# Mutating a nanobody against an 8-oxo-dGTP diphosphatase

The target is an 8-oxo-dGTP diphosphatase from Cyclobacteriaceae: MCNTLQVVCAIIVQNNRVLCAQRAENMSLPLKWEFPGGKIEPGESPENCLKREIKEELNLFIEVGKRLKSNVHTYGEGRQIELIPFLARIKGGDLQVREHKQVIWKGFHDLKNLDWAEADIPIMRVFVKNHSQIE

The starting binder is a nanobody: QLQLVESGGGLVQAGGSLRLSCTASGSPYNMGWFRQGPGKEREFVAVIYWYSGSTYYVDSVKGRFTISRDNAKNTLYLQMNSLKSEDTAVYYCAAYVGPYYDDAYWGKGTRVTVSS

Computed backbone of the complex, before any changes:
């Protein structure tokens, strides 16, 4: 547990599409696609972290729903992260891309076509499997 | 802390080639090249993931620039072919220590001037 960084992400669903974000070039995983989110700060609940990160990054107010199964991924040299996904929906705000290179809305069948960050891949695949009948 | 030293910049005519190097004091998670042209903000050029060898490029340099590494020498390279005047910039080496740690280590830069 001492070496595992905890990161939350939001699977934001609207009109049977998922909001996907491309990391900016000045980030440690440049140009990879992800579910938007961020690192949990000390003393912060995962849900409050997610609300804060989505507001900061995208200018959206979200309702955080079901917590889904996390993925523990090792990025080399023992750099382990736990990526913790939540279903979410937009409650307000006007979408503004503040930190990412871009965002797009993708249909469930098209999610696999993005160049996902490695930690996000298992989460994306489980989501597609579990929601393939939602179109 | 990682220390990064770039070299290989210079003056070259359009259509020519240069090879930039960046020697690191240790092995990062990934390394990349950025550049800053006159009156412009610093922009991404290319990145290589140190252990897997995967690479990414900005569209404007695809097919002309090649990023690579030599693990034994802790050295990052940028081979720049078919240079254009738009490639004139100070080129910076950058290194990241891990995923989600977005504060990069930076070199001092090496100047590339492409004359027409």
């Amino acid at each position: 547990m001492c070496n595992t960084l905890q990161v939350v992400c939001a699977i934001i669903v609207q009109n049977n599409r998922v909001l996907c974000a491309q990391r900016a070039e000045n980030m440690s995983l440049p140009l990879k696609w992800e579910f938007p989110g961020g690192k949990i700060e000390p003393g912060e609940s995962p849900e409050n972290c997610l609300k804060r990160e989505i507001k900061e990054e995208l200018n959206l107010f979200i309702e955080v729903g079901k917590r889904l199964k996390s993925n523990v991924h090792t990025y080399g040299e023992g750099r382990q992260i736990e990526l913790i996904p939540f279903l979410a929906r937009i409650k307000g705000g006007d979408l503004q891309v503040r930190e990412h290179k871009q965002v797009i809305w993708k249909g469930f069948h098209d999610l696999k076509n993005l160049d996902w960050a490695e930690a996000d891949i298992p989460i994306m695949r489980v989501f597609v499997k579990n929601h393939s009948q939602i179109e | 802390q990682l220390q990064l030293v770039e070299s290989g910049g210079g003056l070259v005519q359009a259509g020519g080639s240069l090879r930039l190097s960046c020697t690191a004091s240790g092995s990062p998670y990934n390394m990349g090249w950025f550049r800053q042209g006159p009156g412009k903000e610093r922009e991404f050029v290319a990145v290589i993931y140190w252990y897997s060898g995967s690479t990414y490029y900005v569209d404007s340099v695809k097919g002309r620039f090649t990023i690579s590494r030599d693990n034994a020498k802790n050295t990052l390279y940028l081979q720049m072919n078919s240079l254009k005047s738009e490639d004139t910039a100070v080129y910076y080496c950058a290194a990241y220590v891990g995923p989600y740690y977005d504060d990069a280590y930076w070199g001092k830069g090496t100047r590339v001037t492409v004359s027409s």

The site centres on a target loop running from E25 to P30, flanked by the strand residues R23, L31 and K32. Other target strands contribute the hydrophobic L5, V7, Y75 and I81 and the basic K39 and R79, while E77, D115 and E118 add negative charge.

Residues are numbered sequentially along each chain, without an antibody numbering scheme. Each step mutates the current lead, the best design so far. All structures and binding outcomes here are computed predictions, and none comes from an assay.

## Step 1: P28T/Y29F/Y101D

The triple mutation P28T/Y29F/Y101D is predicted to be beneficial and becomes the current lead. Binder F29 keeps the tyrosine's packing against target L29 and Y75 and adds R79, which binder T28 also grazes. At binder position 101, aspartate gives up the tyrosine's contact with target L5 and just reaches S28.

Elsewhere, binder Y49 gains a hydrogen bond to the target L29 backbone, and binder F34 leaves target N26. Because the mutations arrive together, none can take individual credit.

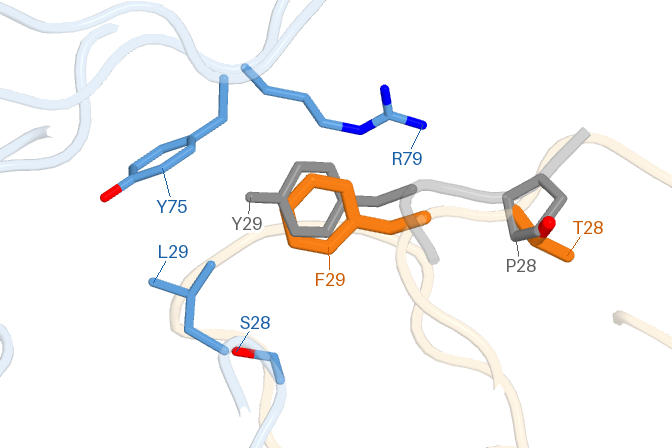
Y29F and P28T near target S28, L29, Y75 and R79, with old side chains in gray, new ones in orange and target residues in blue. Throughout, dashed lines are the polar contacts of just the one model drawn; only those that persist from model to model count as bonds in the text.

## Step 2: S54T

With S54T, predicted affinity increases, and the mutation is kept. The serine has no consistent partner, whereas threonine brushes target K32. Its extra methyl group may steady this edge of the interface, though so faint a contact hardly explains the gain.

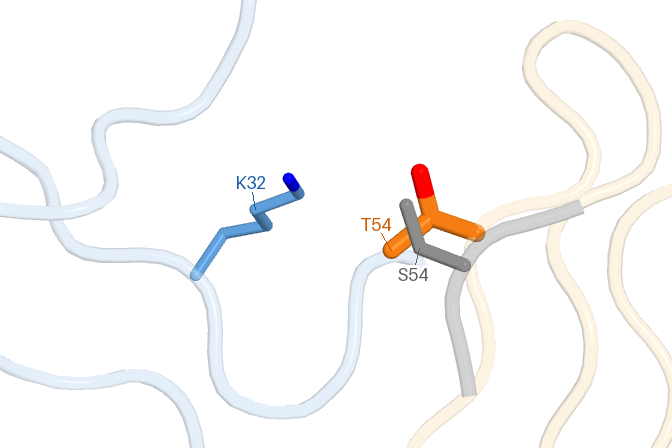
S54T beside target K32.

## Step 3: P99L

P99L makes the modelled interface deteriorate sharply and is discarded. Leucine rests against the same target residues as proline: L29, Y75, R79 and I81. The losses fall on its neighbours, as binder Y100 loses its backbone hydrogen bond to target K39, and binder D101 and D102 lose hydrogen bonds with target S28. Proline's ring restricts the backbone, so it probably holds this binder loop, CDR3, in a shape that lets those bonds form.

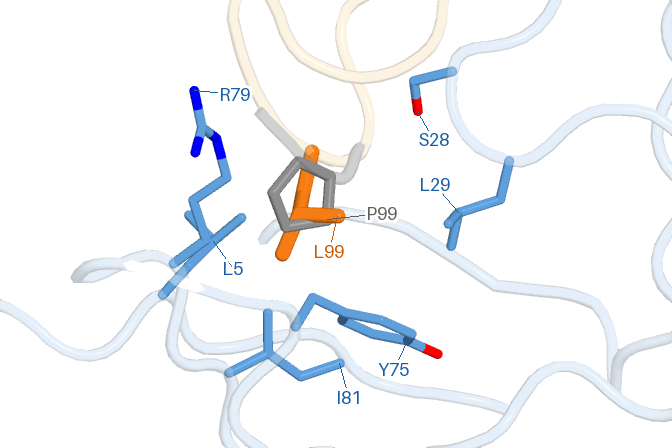
P99L among target L5, S28, L29, Y75, R79 and I81.

## Step 4: G98A

The modelled interface improves with G98A, which joins the current lead. Glycine and alanine both make only glancing contact with target S28 and R79, so the contacts do not account for the result. One possibility is that alanine, being less flexible, lowers the cost of ordering the loop.

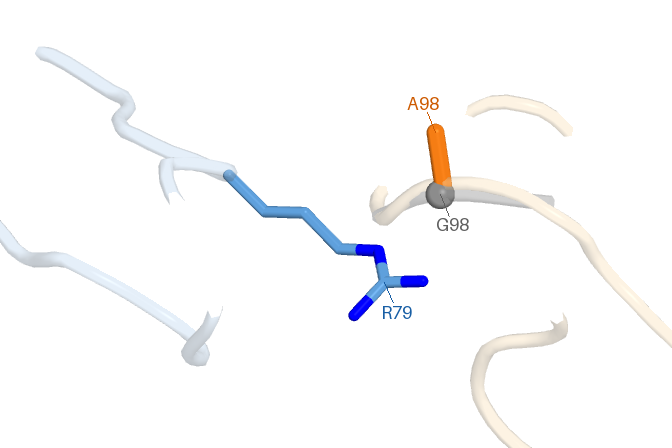
G98A next to target R79.

## Step 5: T28E

T28E is predicted to be strongly deleterious, so threonine stays. In the current lead, the backbone of binder T28 hydrogen bonds to target R79. Glutamate might seem a natural partner for that arginine, but it only skims target G76, and the nanobody shifts its pose.

Binder F29 leaves target L29, Y75 and R79 for E77. New packing of binder Y96 on target P30 and binder V97 on target R79 apparently cannot compensate.

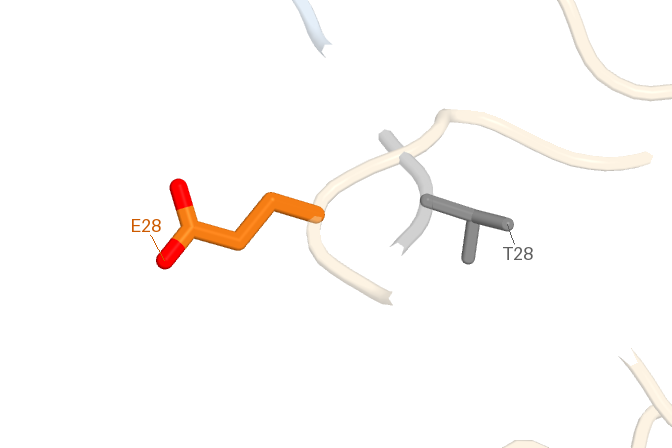
T28E with the old binder superimposed on the new pose and no target residue near enough to draw.

## Step 6: N30I

Predicted affinity decreases with N30I, and the mutation is dropped. Binder N30 hydrogen bonds to the backbone of target S28. Isoleucine trades that bond for hydrophobic contact with target L29 and P30, while binder W50 loses contact with target G76. For this particular side chain, the new packing seems not to repay what is lost.

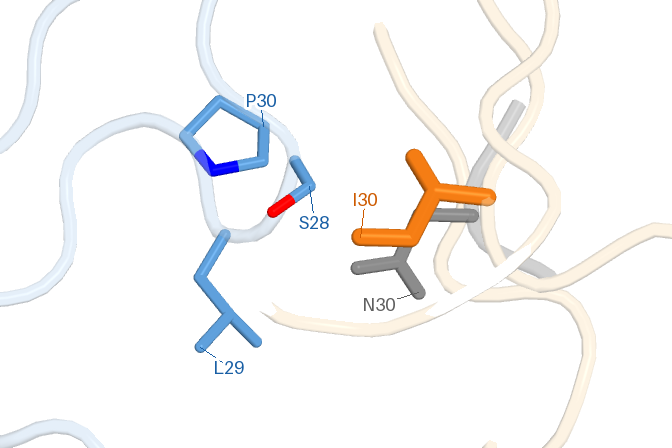
N30I against target S28, L29 and P30.

## Step 7: T28W/Y51L/V97A

Combining T28W/Y51L/V97A brings a large decrease in predicted affinity, and none of the three is kept. Binder W28 loses the threonine's backbone hydrogen bond to target R79, whereas binder A97 preserves the valine's. Binder Y51 lies against target G76 and E118, but leucine scarcely reaches G76.

Binder F29 gains contact with target S28, and binder Y49 loses its bond to the target L29 backbone. Any of the losses could matter, and this step cannot separate them.

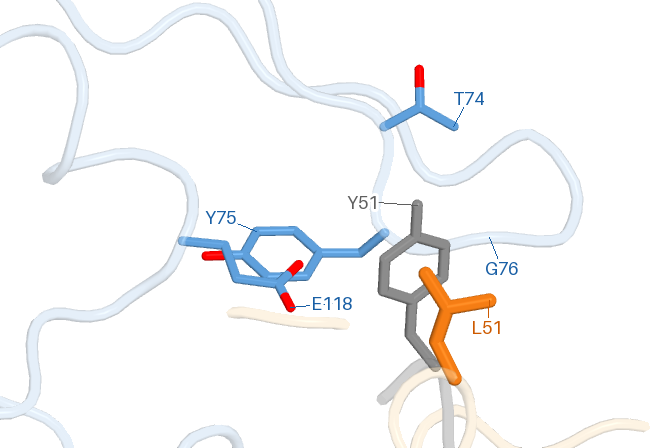
Y51L near target T74, Y75, G76 and E118.

## Step 8: P99S

P99S is predicted to be highly deleterious, leaving the current lead unchanged. Proline sits against target L29, Y75 and R79. The serine variant cannot be placed reliably on the target, so there are no new contacts to interpret. Since both a larger hydrophobic residue and a small polar one fare badly, proline's backbone constraint is a plausible common factor.

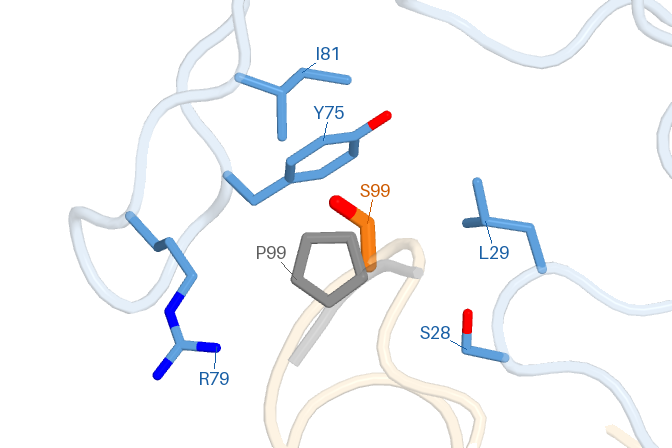
P99S with target S28, L29, Y75, R79 and I81.

## Step 9: Y100W

Under Y100W the modelled interface deteriorates markedly, and tyrosine is retained. Binder Y100 nestles among target L5, V7, R23, L29, K39 and I81, with its backbone hydrogen bonded to S28 and K39. Tryptophan keeps L5 and I81 and picks up R79, but loses the rest.

Binder P99 gains a backbone bond to target S28 and binder F34 returns to target N26, without rescuing the design. The larger ring system probably cannot sit where the tyrosine does.

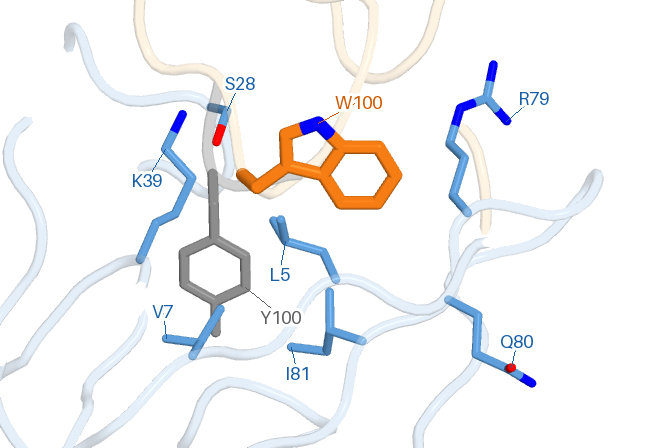
Y100W among target L5, V7, S28, K39, R79 and I81.

## Step 10: N30V

N30V increases predicted affinity and is carried forward. Valine gives up the asparagine's bond to the target S28 backbone and settles against target P30, while binder Y51 gains a hydrogen bond to target E118.

Binder W50 loses target G76, just as it does with isoleucine, so that loss cannot explain the difference between them. Valine is one carbon smaller and may fit against the target loop without crowding it.

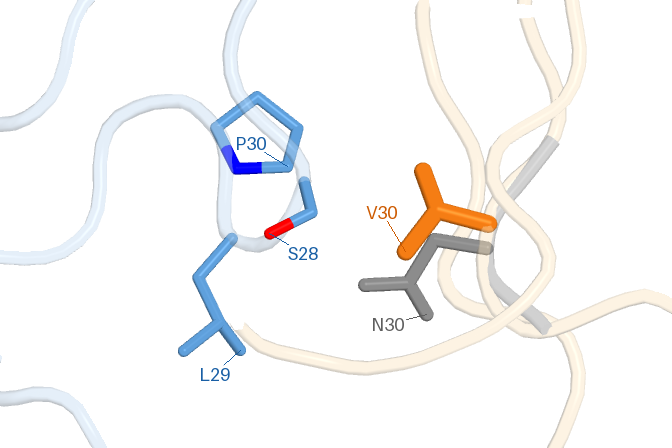
N30V alongside target S28, L29 and P30.

## Step 11: Y96F

Y96F is predicted to be neutral, and the current lead keeps its tyrosine. Removing the hydroxyl eliminates hydrogen bonds to the backbone of target N26 and M27. The ring still covers target N26, M27 and S28, and binder F34 gains contact with target E25. This suggests that the ring matters more than the hydroxyl, whose bonds may do little more than replace those it would make with water.

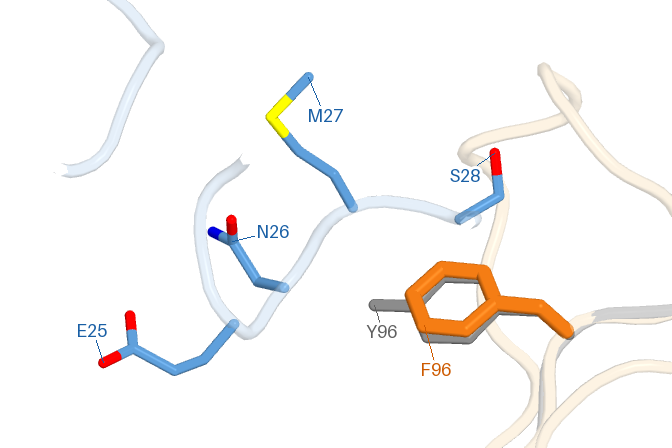
Y96F beside target E25, N26, M27 and S28.

## Step 12: P99L

P99L, now in a binder carrying A98 and V30, decreases predicted affinity steeply and is again set aside. Leucine keeps target L29 and Y75, exchanges R79 for I81 and adds a backbone hydrogen bond to Y75. However, binder Y51 loses its packing on target Y75 and its bond to E118, and binder Y96 no longer packs against target N26. The losses differ from those in step 3, but again suggest that proline helps position other residues.

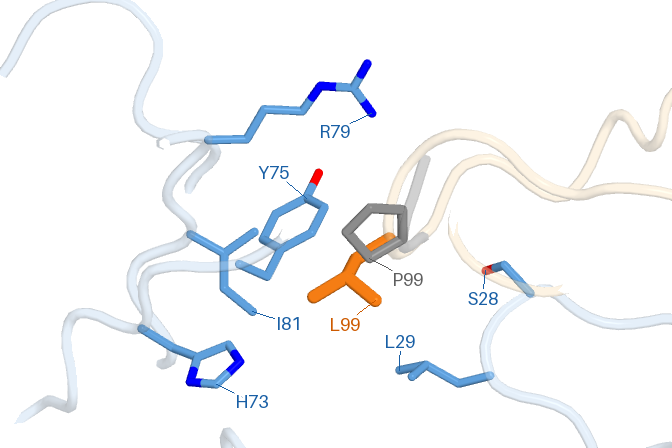
P99L surrounded by target S28, L29, H73, Y75, R79 and I81.

## Step 13: Y100I

The prediction for Y100I is strongly deleterious, so the mutation is not adopted. Isoleucine retains target L5 and I81 and the backbone bond to S28, but loses V7, R23, L29 and K39. Binder D102 also loses its contact with target M27 and its hydrogen bonds to S28. Together with the tryptophan result, this implies that hydrophobicity alone is insufficient and that the pocket favors tyrosine's shape.

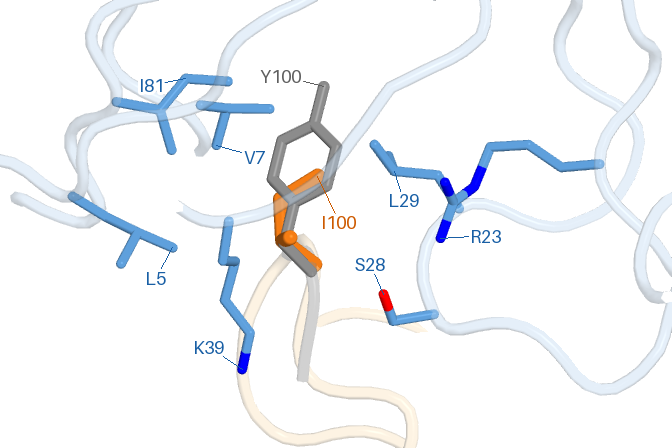
Y100I among target L5, V7, R23, S28, L29, K39 and I81.

## Step 14: V30L

With V30L, the modelled interface deteriorates severely, and valine remains. Leucine keeps the contact with target P30 and extends to S28. Meanwhile, binder Y49 loses its bonds to the backbone of target L29 and P30, along with its packing on K32.

New contacts from binder F34 to target N26 and binder Y51 to target E77 do not make up the difference. As with isoleucine, the likely problem is too much bulk beside the target loop.

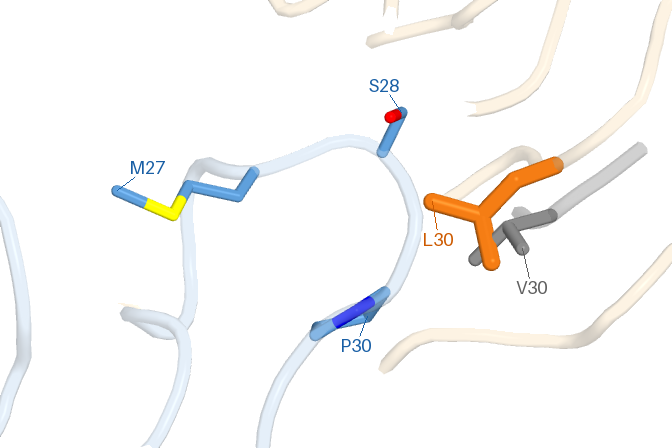
V30L next to target M27, S28 and P30.

## Step 15: Y56M

Y56M is predicted to be deleterious and is not kept. Methionine preserves the packing against target L31 and K32 but loses the tyrosine's hydrogen bonds to K32 and D115. Although binder S27 gains a bond to target R79, the result suggests that the charged patch around target K32 prefers a rigid ring with a polar tip.

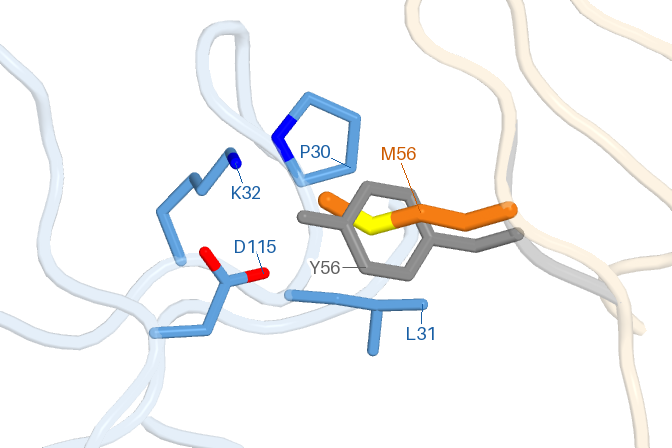
Y56M near target P30, L31, K32 and D115.

## Step 16: V47W/Y49L/Y51N

Predicted affinity decreases greatly with V47W/Y49L/Y51N, and the current lead stands. Binder W47 keeps target P30 and adds a hydrogen bond to the E25 backbone. Binder L49, however, loses the tyrosine's bonds and packing at target L29 and P30 and only grazes K32. Binder N51 loses target E118 and has just a faint hold on Y75 and G76.

CDR3 is affected too: binder P99 leaves target L29, binder D101 loses its bond to target S28, and binder D102 loses its salt bridge with target R23. Removing the tyrosines is a plausible cause, but so is the bulk of the tryptophan.

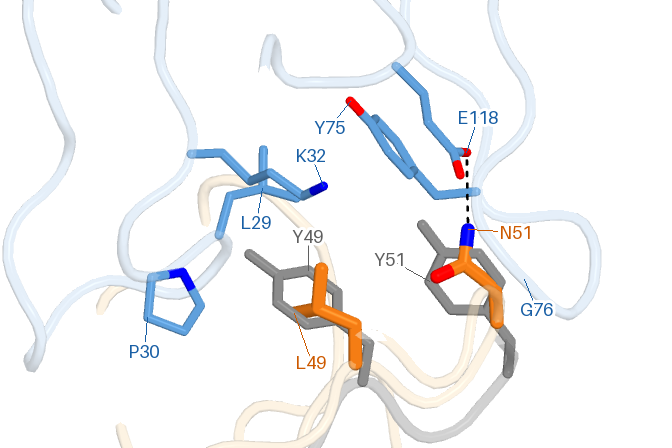
Y51N and Y49L with target L29, P30, K32, Y75, G76 and E118.

## The final design

The best design overall is the one from step 10: QLQLVESGGGLVQAGGSLRLSCTASGSTFVMGWFRQGPGKEREFVAVIYWYSGTTYYVDSVKGRFTISRDNAKNTLYLQMNSLKSEDTAVYYCAAYVAPYDDDAYWGKGTRVTVSS

It carries P28T/Y29F/N30V/S54T/G98A/Y101D. Its predicted affinity is much higher than that of the starting nanobody, and its interface is modelled with confidence.

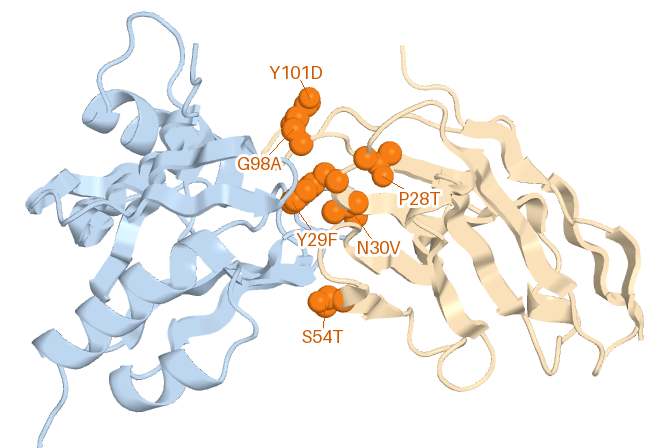
The whole final complex, with the target in pale blue, the binder in pale orange and side chains that differ from the start as orange spheres.

## What this target wants from a binder

The predictions favor a well-defined CDR3, with proline at binder position 99 against target L29, Y75 and R79, and tyrosine at 100 in the pocket lined by target L5, V7, K39 and I81. Alanine is preferred to glycine at binder position 98. Binder D101 and D102 hydrogen bond to target S28, and D102 pairs with target R23, although neither aspartate is tested alone.

Around the target loop, the models favor a small hydrophobic valine at binder position 30, threonine over serine at 54, and a rim of aromatic rings. Binder Y56 appears to benefit from its polar tip, while position 96 accepts either tyrosine or phenylalanine. Binder F29, Y49 and Y51 also carry contacts, but the evidence for them comes from combined mutations and indirect losses.

The predictions argue against replacing binder P99 or Y100, against isoleucine or leucine at position 30, and against glutamate at 28. The favored single mutations are all modest changes in size that leave the main contacts with the target loop in place.